# Seventeen positions of interest are not needed to read an interface

The target is an NAD(P)-dependent oxidoreductase from Bacillales, or possibly one domain of it. Its binding site combines a β-strand, the loop that follows it and neighboring helices, with hydrophobic patches bordered by acidic residues.

Target sequence: DDIEDLDVVVNACGAPLGEEEAHVEAGRALIKLLKEVDTRVIVVGGAGSLFVDEAHTTRVLETPDFPDMFKPTAKGQGRNLQDLQDSEGITWTFVSPSAEFDAEGKRTGSYTLGKDELLVNSQGNSYISYADYAIAIVDEAENVAHINERFTVVGEQV

The starting design is a 71-residue minibinder: SRRERRRELRENGRRRMRMLEALLRALRKTNFVELVVLLLPVRGEERPRMVRVWVRVRGGRIESMRAELAQ

Computed backbone of the complex, before any changes:
């Protein structure tokens, strides 16, 4: 009900590790609620569906070193992205963090944008703090740049 | 085990609160936001039910916050 009065909804859905279907269910519920509604959804996404190669043949979650414990979450987040890409009648943006997404990391105030490929920072690490990632979310909410697409961000670790 | 899963559920809840905190700090400039939807686990469940948290922020301040069980 109240969603229709908002300019932007941020979906920060975060099911516990091992809960692939919870991510899918939450994403699909929002898609249904926002169909034919002007309100944008910006999804706090995952890095697992980003590609590691320019040919876009291998996703981060498919790499040999990807921890098994994170696979259900990464798959659920990737299915949410696919559902958004397949959807019509909603306005969405999916924001993938870096591979390392640090809840305790420092705020630097900056980030680098990418599209569908995993980025690394100046130190060669795919890292971003929650603090810097949140800035990217709010920047997109205030300055619409990525309608109906996914983008990714990488930050510096200080 | 059940103890380890309960611990994971509590840790997940803490990370969700950290993300909300980060978003609220970043939202200090906006006059019209928005809903932050957090899905937090209901404690004690094998398959967690989620709590949806609605937060409306204007001018960097929380105007309202409510929670409801998400099915």
């Amino acid at each position: 009900d109240d969603i229709e009065d908002l300019d932007v909804v941020v979906n920060a859905c975060g099911a516990p590790l091992g809960e692939e279907e919870a991510h899918v269910e939450a994403g699909r519920a929002l898609i249904k609620l926002l169909k034919e509604v002007d309100t944008r959804v910006i999804v706090v996404g995952g890095a697992g569906s980003l590609f590691v190669d320019e040919a876009h043949t291998t996703r981060v979650l498919e790499t040999p070193d990807f921890p098994d414990m994170f696979k259900p979450t990464a798959k659920g987040q990737g299915r949410n992205l696919q559902d958004l890409q397949d959807s019509e009648g909603i306005t969405w943006t999916f924001v993938s963090p870096s591979a390392e997404f640090d809840a305790e990391g420092k705020r630097t105030g900056s980030y680098t944008l990418g599209k569908d490929e995993l980025l690394v920072n100046s130190q060669g690490n795919s890292y971003i703090s929650y603090a810097d990632y949140a800035i990217a979310i709010v920047d997109e909410a205030e300055n619409v740049a990525h309608i109906n697409e996914r983008f990714t961000v990488v930050g510096e670790q200080v | 085990s059940r103890r380890e899963r309960r611990r994971e559920l509590r840790e997940n809840g803490r990370r969700r609160m950290r993300m909300l905190e980060a978003l609220l700090r970043a939202l200090r400039k906006t006059n019209f936001v928005e809903l932050v939807v957090l899905l937090l686990p209901v404690r004690g469940e094998e398959r967690p039910r989620m709590v949806r948290v609605w937060v409306r922020v204007r001018g960097g301040r929380i105007e309202s916050m409510r929670a409801e069980l998400a099915q």

All structures and changes in binding here come from computation, and none has been measured. Each variant makes one substitution in the binder and is compared with the parent sequence, the best design up to that point.

## E34F

E34, on the binder's first strand, only grazes target V8. Is phenylalanine here an upgrade or a downgrade?

Prediction: A large upgrade. F34 rests against target V8, and a hydrophobic ring probably suits that valine better than a carboxylate does. Binder E8 and R16 also gain hydrogen bonds to the target's backbone, at L17 and A12 respectively. E34F joins the parent sequence.

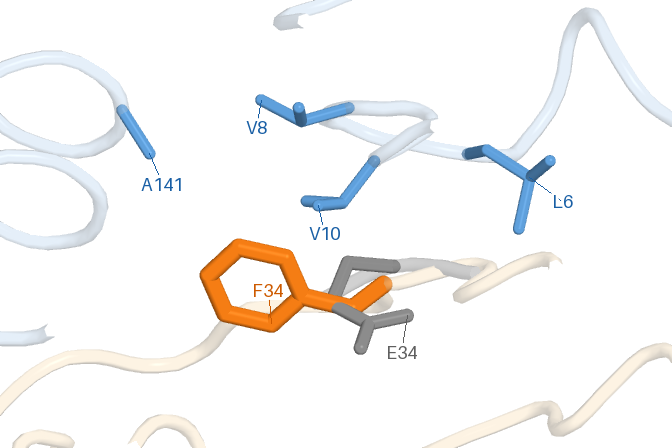
E34F near target V8 and V10, with the old side chain gray, the new one orange and target residues blue. These views use one predicted model apiece and draw its polar contacts as dashes; the text counts only contacts that most of the models share.

## L23K

L23, in the binder's helix, lies against target A134 and I137. Does lysine hurt binding?

Prediction: Yes, binding suffers badly. The variant has no reliable modelled placement on the target, likely because burying a charge in this hydrophobic patch is costly. L23 stays.

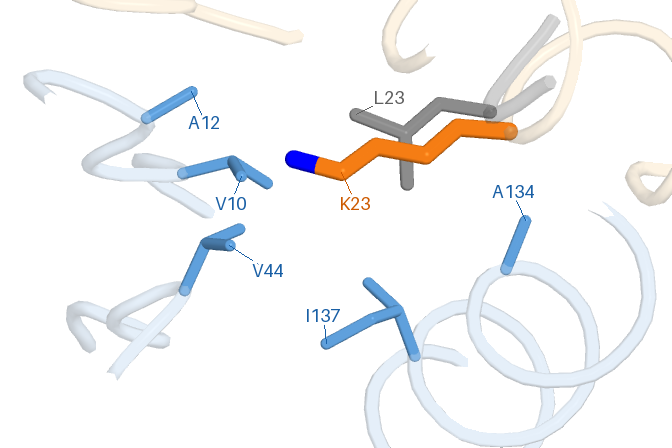
L23K with target A134 and I137.

## R5T

Early in the helix, binder R5 brushes target E19. Does a threonine variant bind more tightly or more loosely?

Prediction: Neither; it binds about as well. T5 makes no lasting target contact, suggesting that the arginine contributes little. The parent stands.

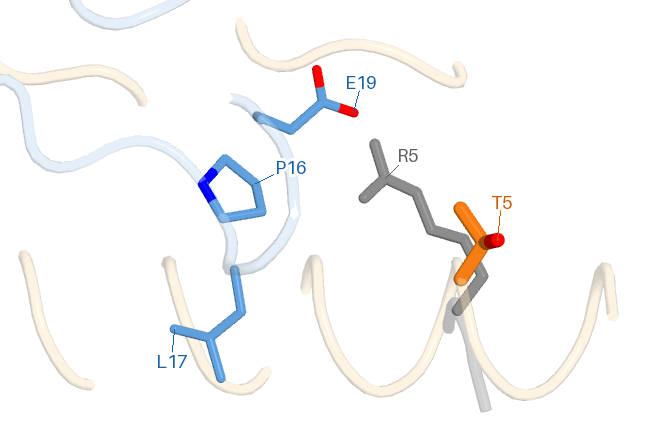
R5T near target P16, L17 and E19.

## F32Y

F32, on the binder's first strand, touches target D7, V8, A141 and E142. With tyrosine, is binding increased, decreased or unchanged?

Prediction: Essentially unchanged. Y32 keeps target D7 and E142 but loses V8 and A141. The extra hydroxyl seems tolerated beside these acidic residues, without benefit, so F32 remains.

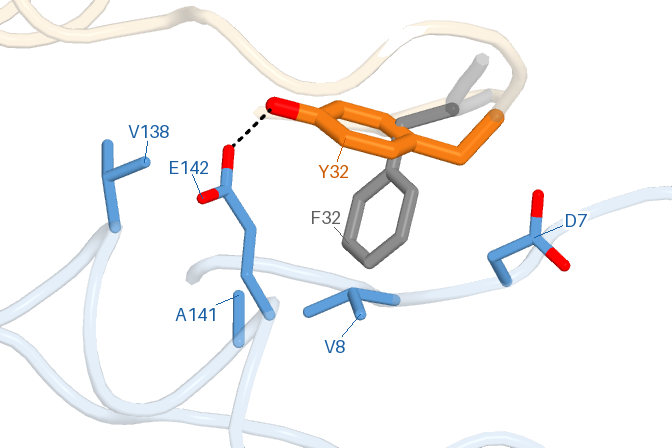
F32Y among target D7, V8, A141 and E142.

## V33I

Binder V33, on the same strand, hydrogen-bonds to target D7 through its backbone. Is isoleucine an upgrade or a downgrade?

Prediction: Neither; a sideways move. I33 preserves that bonding and reaches target L6, but the added hydrophobic contact is apparently too modest to matter. It is not adopted.

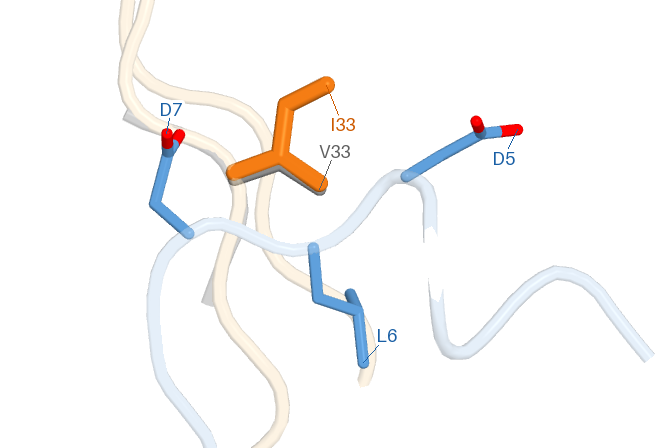
V33I beside target D5, L6 and D7.

## N12I

N12, in the binder's helix, hydrogen-bonds to the backbone of target G14 and touches P16. Does isoleucine hurt?

Prediction: Yes, binding suffers. I12 touches target P16 and L17, but its side chain cannot hydrogen-bond. Binder E8, R16 and L39 also lose bonds to this loop's backbone, so the asparagine may support a wider polar network. N12 stays.

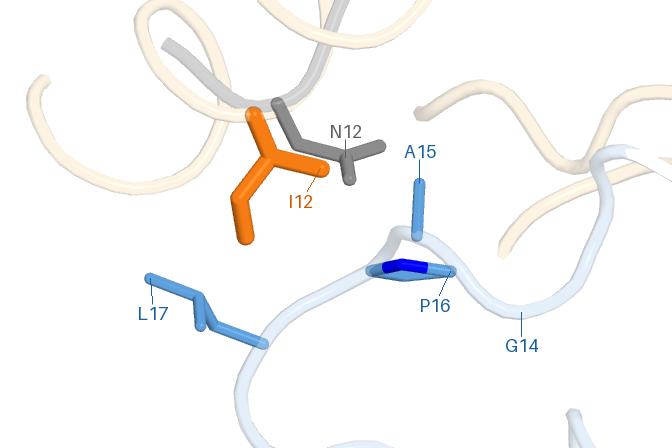
N12I against target G14, P16 and L17.

## R5K

Binder R5 still makes only glancing contact with target E19. Would lysine bind more tightly or more loosely?

Prediction: About as tightly. Like threonine, K5 finds no stable partner. Keeping or removing the charge appears to matter little here, and the parent keeps R5.

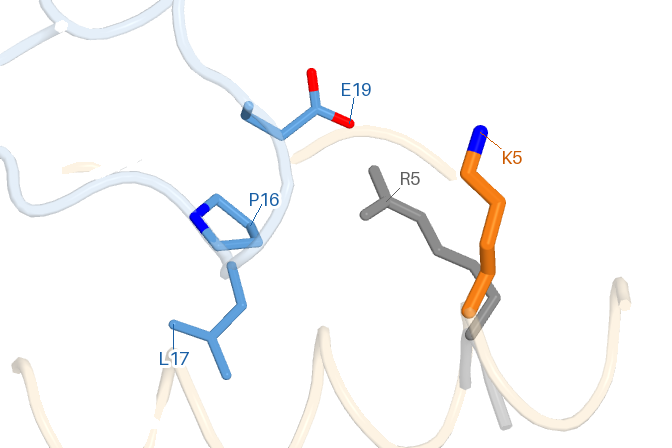
R5K near target P16, L17 and E19.

## P48V

P48, in a binder loop, leans on target P16. Does valine leave binding increased, decreased or unchanged?

Prediction: Essentially unchanged. V48 touches the same target proline, so another small nonpolar side chain seems to suffice. P48 is retained.

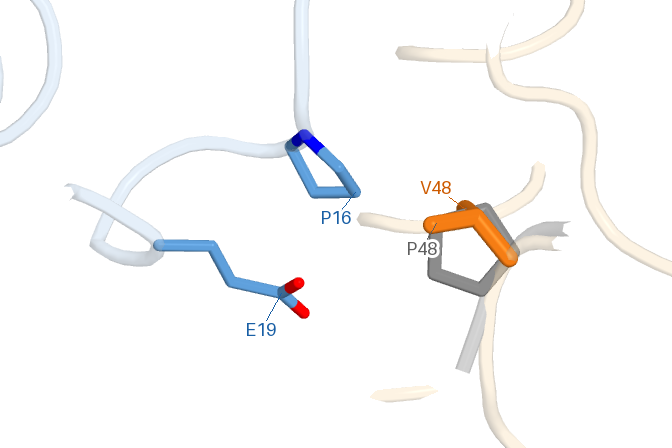
P48V near target P16 and E19.

## V37W

V37, on the binder's first strand, forms backbone hydrogen bonds with target V10, A12 and C13, and also nestles against C13. Is tryptophan an upgrade or a downgrade?

Prediction: Neither. W37 keeps the backbone bonds and now reaches target A29 and L30 instead of resting on C13, while binder M50 loses target A26. The gains and losses may cancel. V37 stays.

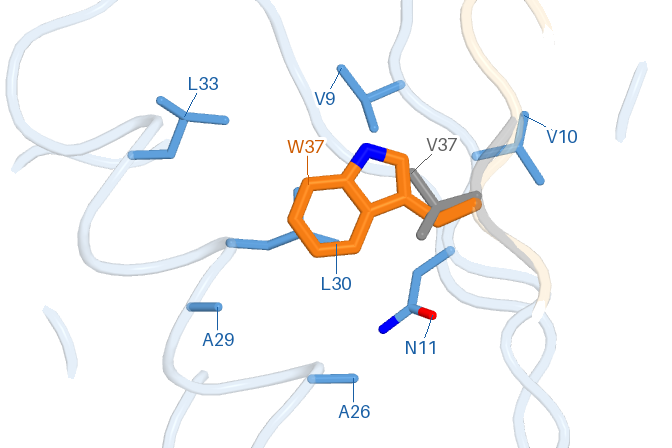
W37 in the V37W variant, with target V10, A26, A29 and L30.

## R18Q

R18, in the binder's helix, forms a salt bridge with target E104 and touches Y130. Does glutamine hurt?

Prediction: No, it's essentially neutral. Q18 hydrogen-bonds to target E104 and still meets Y130, so an uncharged polar group apparently serves as well. The parent is unchanged.

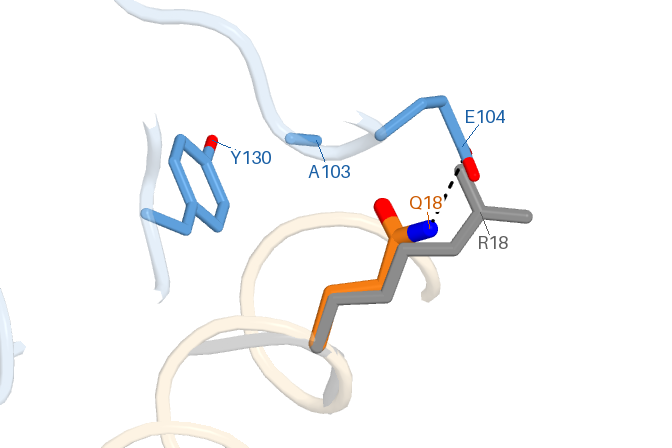
R18Q with target A103, E104 and Y130.

## R15E

Binder R15, also helical, skims target L17 and Y130. Does a glutamate variant bind more tightly or more loosely?

Prediction: More loosely. E15 makes only faint contact with target A103 and Y130, binder E8 lets go of target L17, and binder F32 loses target E142. These shifts do not establish a cause. R15 stays.

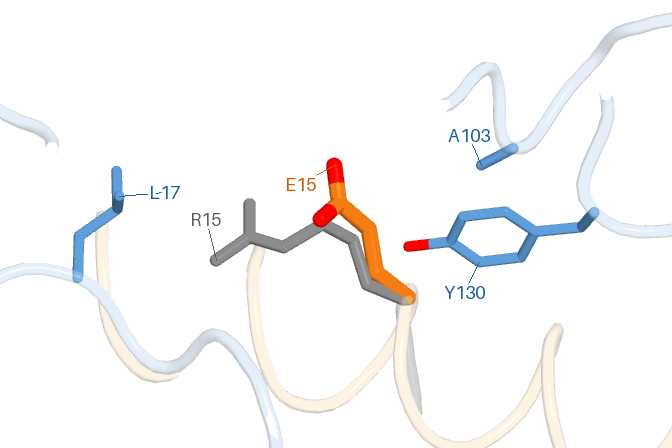
R15E near target L17, A103 and Y130.

## R15D

Aspartate now replaces binder R15 and its light contact with target L17 and Y130. Is binding increased, decreased or unchanged?

Prediction: Essentially unchanged. D15 touches and hydrogen-bonds to target Y130, which may compensate for losses elsewhere. This variant also carries a negative charge and loses the contact between binder E8 and target L17, so neither feature alone explains the glutamate result. The parent keeps R15.

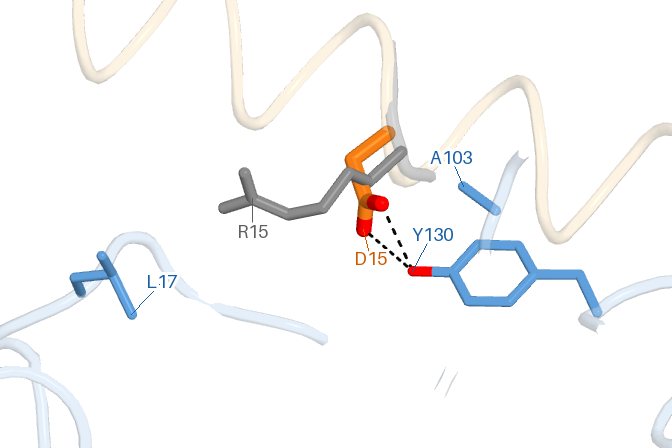
R15D near target L17, A103 and Y130.

## R16I

R16, in the binder's helix, hydrogen-bonds to the backbone of target A12 and lies against G14. Is isoleucine an upgrade or a downgrade?

Prediction: A downgrade. I16 still touches target G14 but cannot replace the hydrogen bond. As with N12I, binder E8 and L39 lose their bonds to the loop too, suggesting that its backbone needs polar partners. R16 stays.

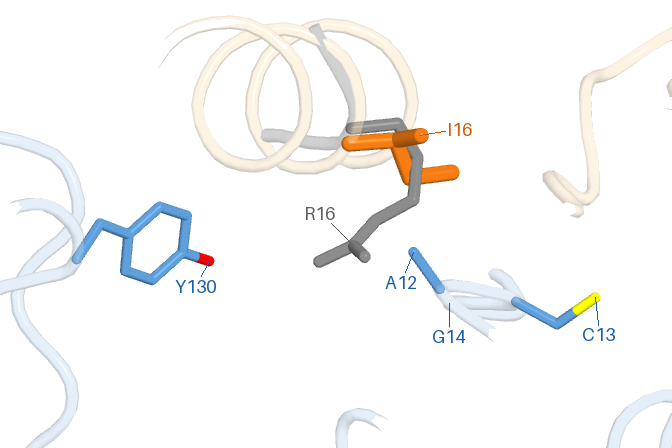
R16I with target A12, C13, G14 and Y130.

## L23F

Binder L23 covers target A134 and I137. Does phenylalanine hurt?

Prediction: No, it's essentially neutral. F23 keeps target I137 and trades A134 for V10 and V138. Set beside L23K, this suggests that hydrophobicity matters more than exact shape. L23 remains.

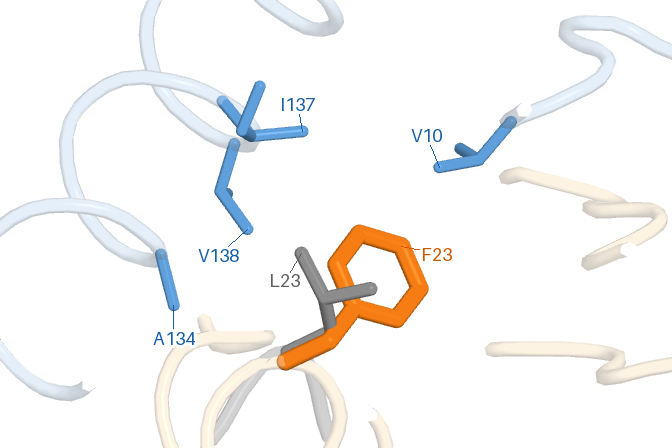
L23F among target V10, A134, I137 and V138.

## V33R

Binder V33 engages target D7 through backbone hydrogen bonds. Does an arginine variant bind more tightly or more loosely?

Prediction: More tightly. R33 keeps that bonding and lies along target D5 and L6, while binder R28 gains a salt bridge and a backbone hydrogen bond with target E142. Isoleucine also reached L6 without benefit, so arginine's length or its charge near an acidic stretch may be responsible, though R33 shows no salt bridge itself. V33R joins E34F in the parent sequence.

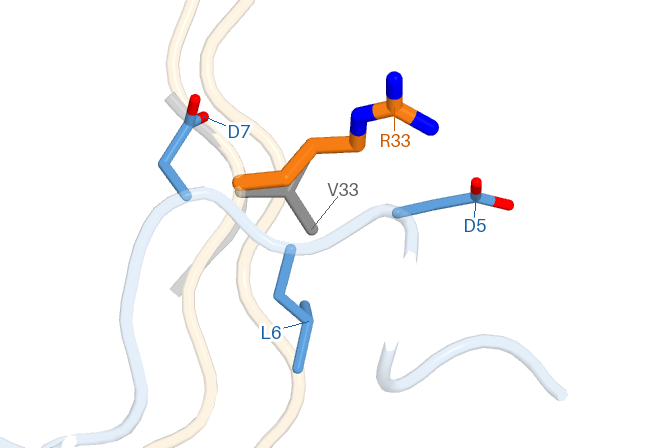
V33R beside target D5, L6 and D7.

## R28N

In the loop after the binder's helix, R28 forms salt bridges with target D139 and E142, and its backbone hydrogen-bonds to E142. With asparagine, is binding increased, decreased or unchanged?

Prediction: Essentially unchanged. N28 keeps only the backbone bond. The salt bridges may be worth little because water competes for exposed charges. R28 is retained.

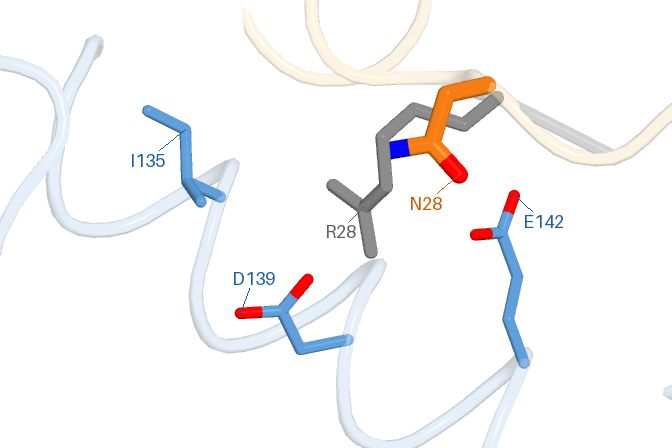
R28N near target I135, D139 and E142.

## N31D

N31, on the binder's first strand, has no persistent contact with the target. Is aspartate an upgrade or a downgrade?

Prediction: Neither. D31 has no regular partner either. Binder R28 loses its salt bridge to target E142, again suggesting that this pairing is dispensable. N31 stays.

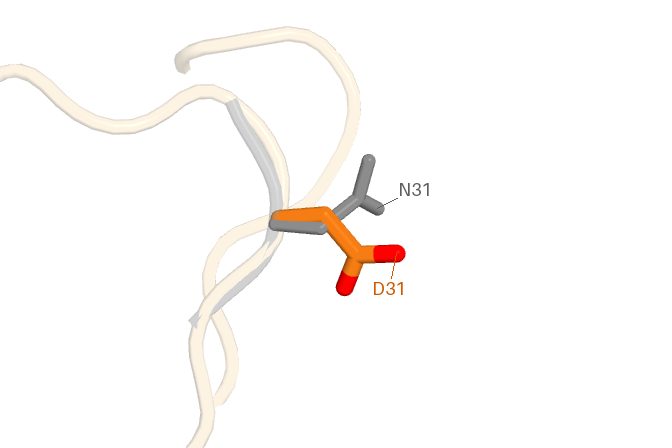
N31D, with no target residue close enough to be drawn.

## The final design

The best design carries E34F+V33R and is predicted to bind far better than the start, with a confidently modelled interface.

Final sequence: SRRERRRELRENGRRRMRMLEALLRALRKTNFRFLVVLLLPVRGEERPRMVRVWVRVRGGRIESMRAELAQ

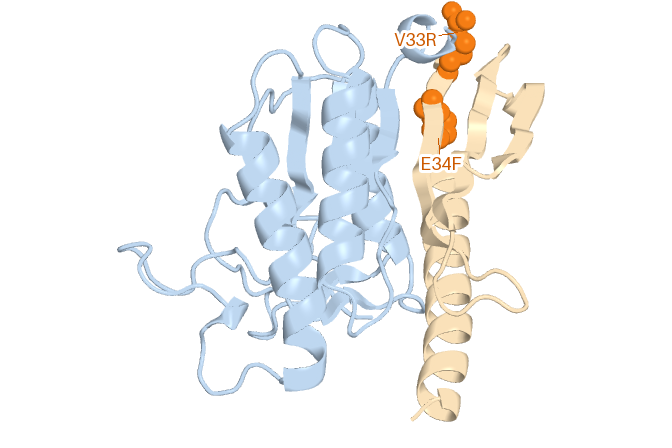
The final complex, with the target pale blue, the binder pale orange and the side chains that differ from the start as orange spheres.

## What this target wants

The predictions favor a binder strand that pairs backbone to backbone with the target from D7 to C13, using binder positions 33, 35, 37 and 39. On that strand they favor phenylalanine over glutamate at 34, against target V8, and arginine at 33, beside target D5 and L6.

On the binder's helix, they favor leucine or phenylalanine at 23, facing the hydrophobic patch around target I137. Binder M19, A26 and L27 also meet this target helix, but were not varied. Binder positions 12 and 16 do best with their original asparagine and arginine, which hydrogen-bond to the backbone of the target's A12 to G14 stretch.

Binder positions 5, 18, 28, 31, 32 and 48 tolerate the substitutions tried, and extra bulk at 37 brings no predicted gain. The choices to avoid are lysine at 23, glutamate at 15, and isoleucine in place of the hydrogen-bonding side chains at 12 and 16.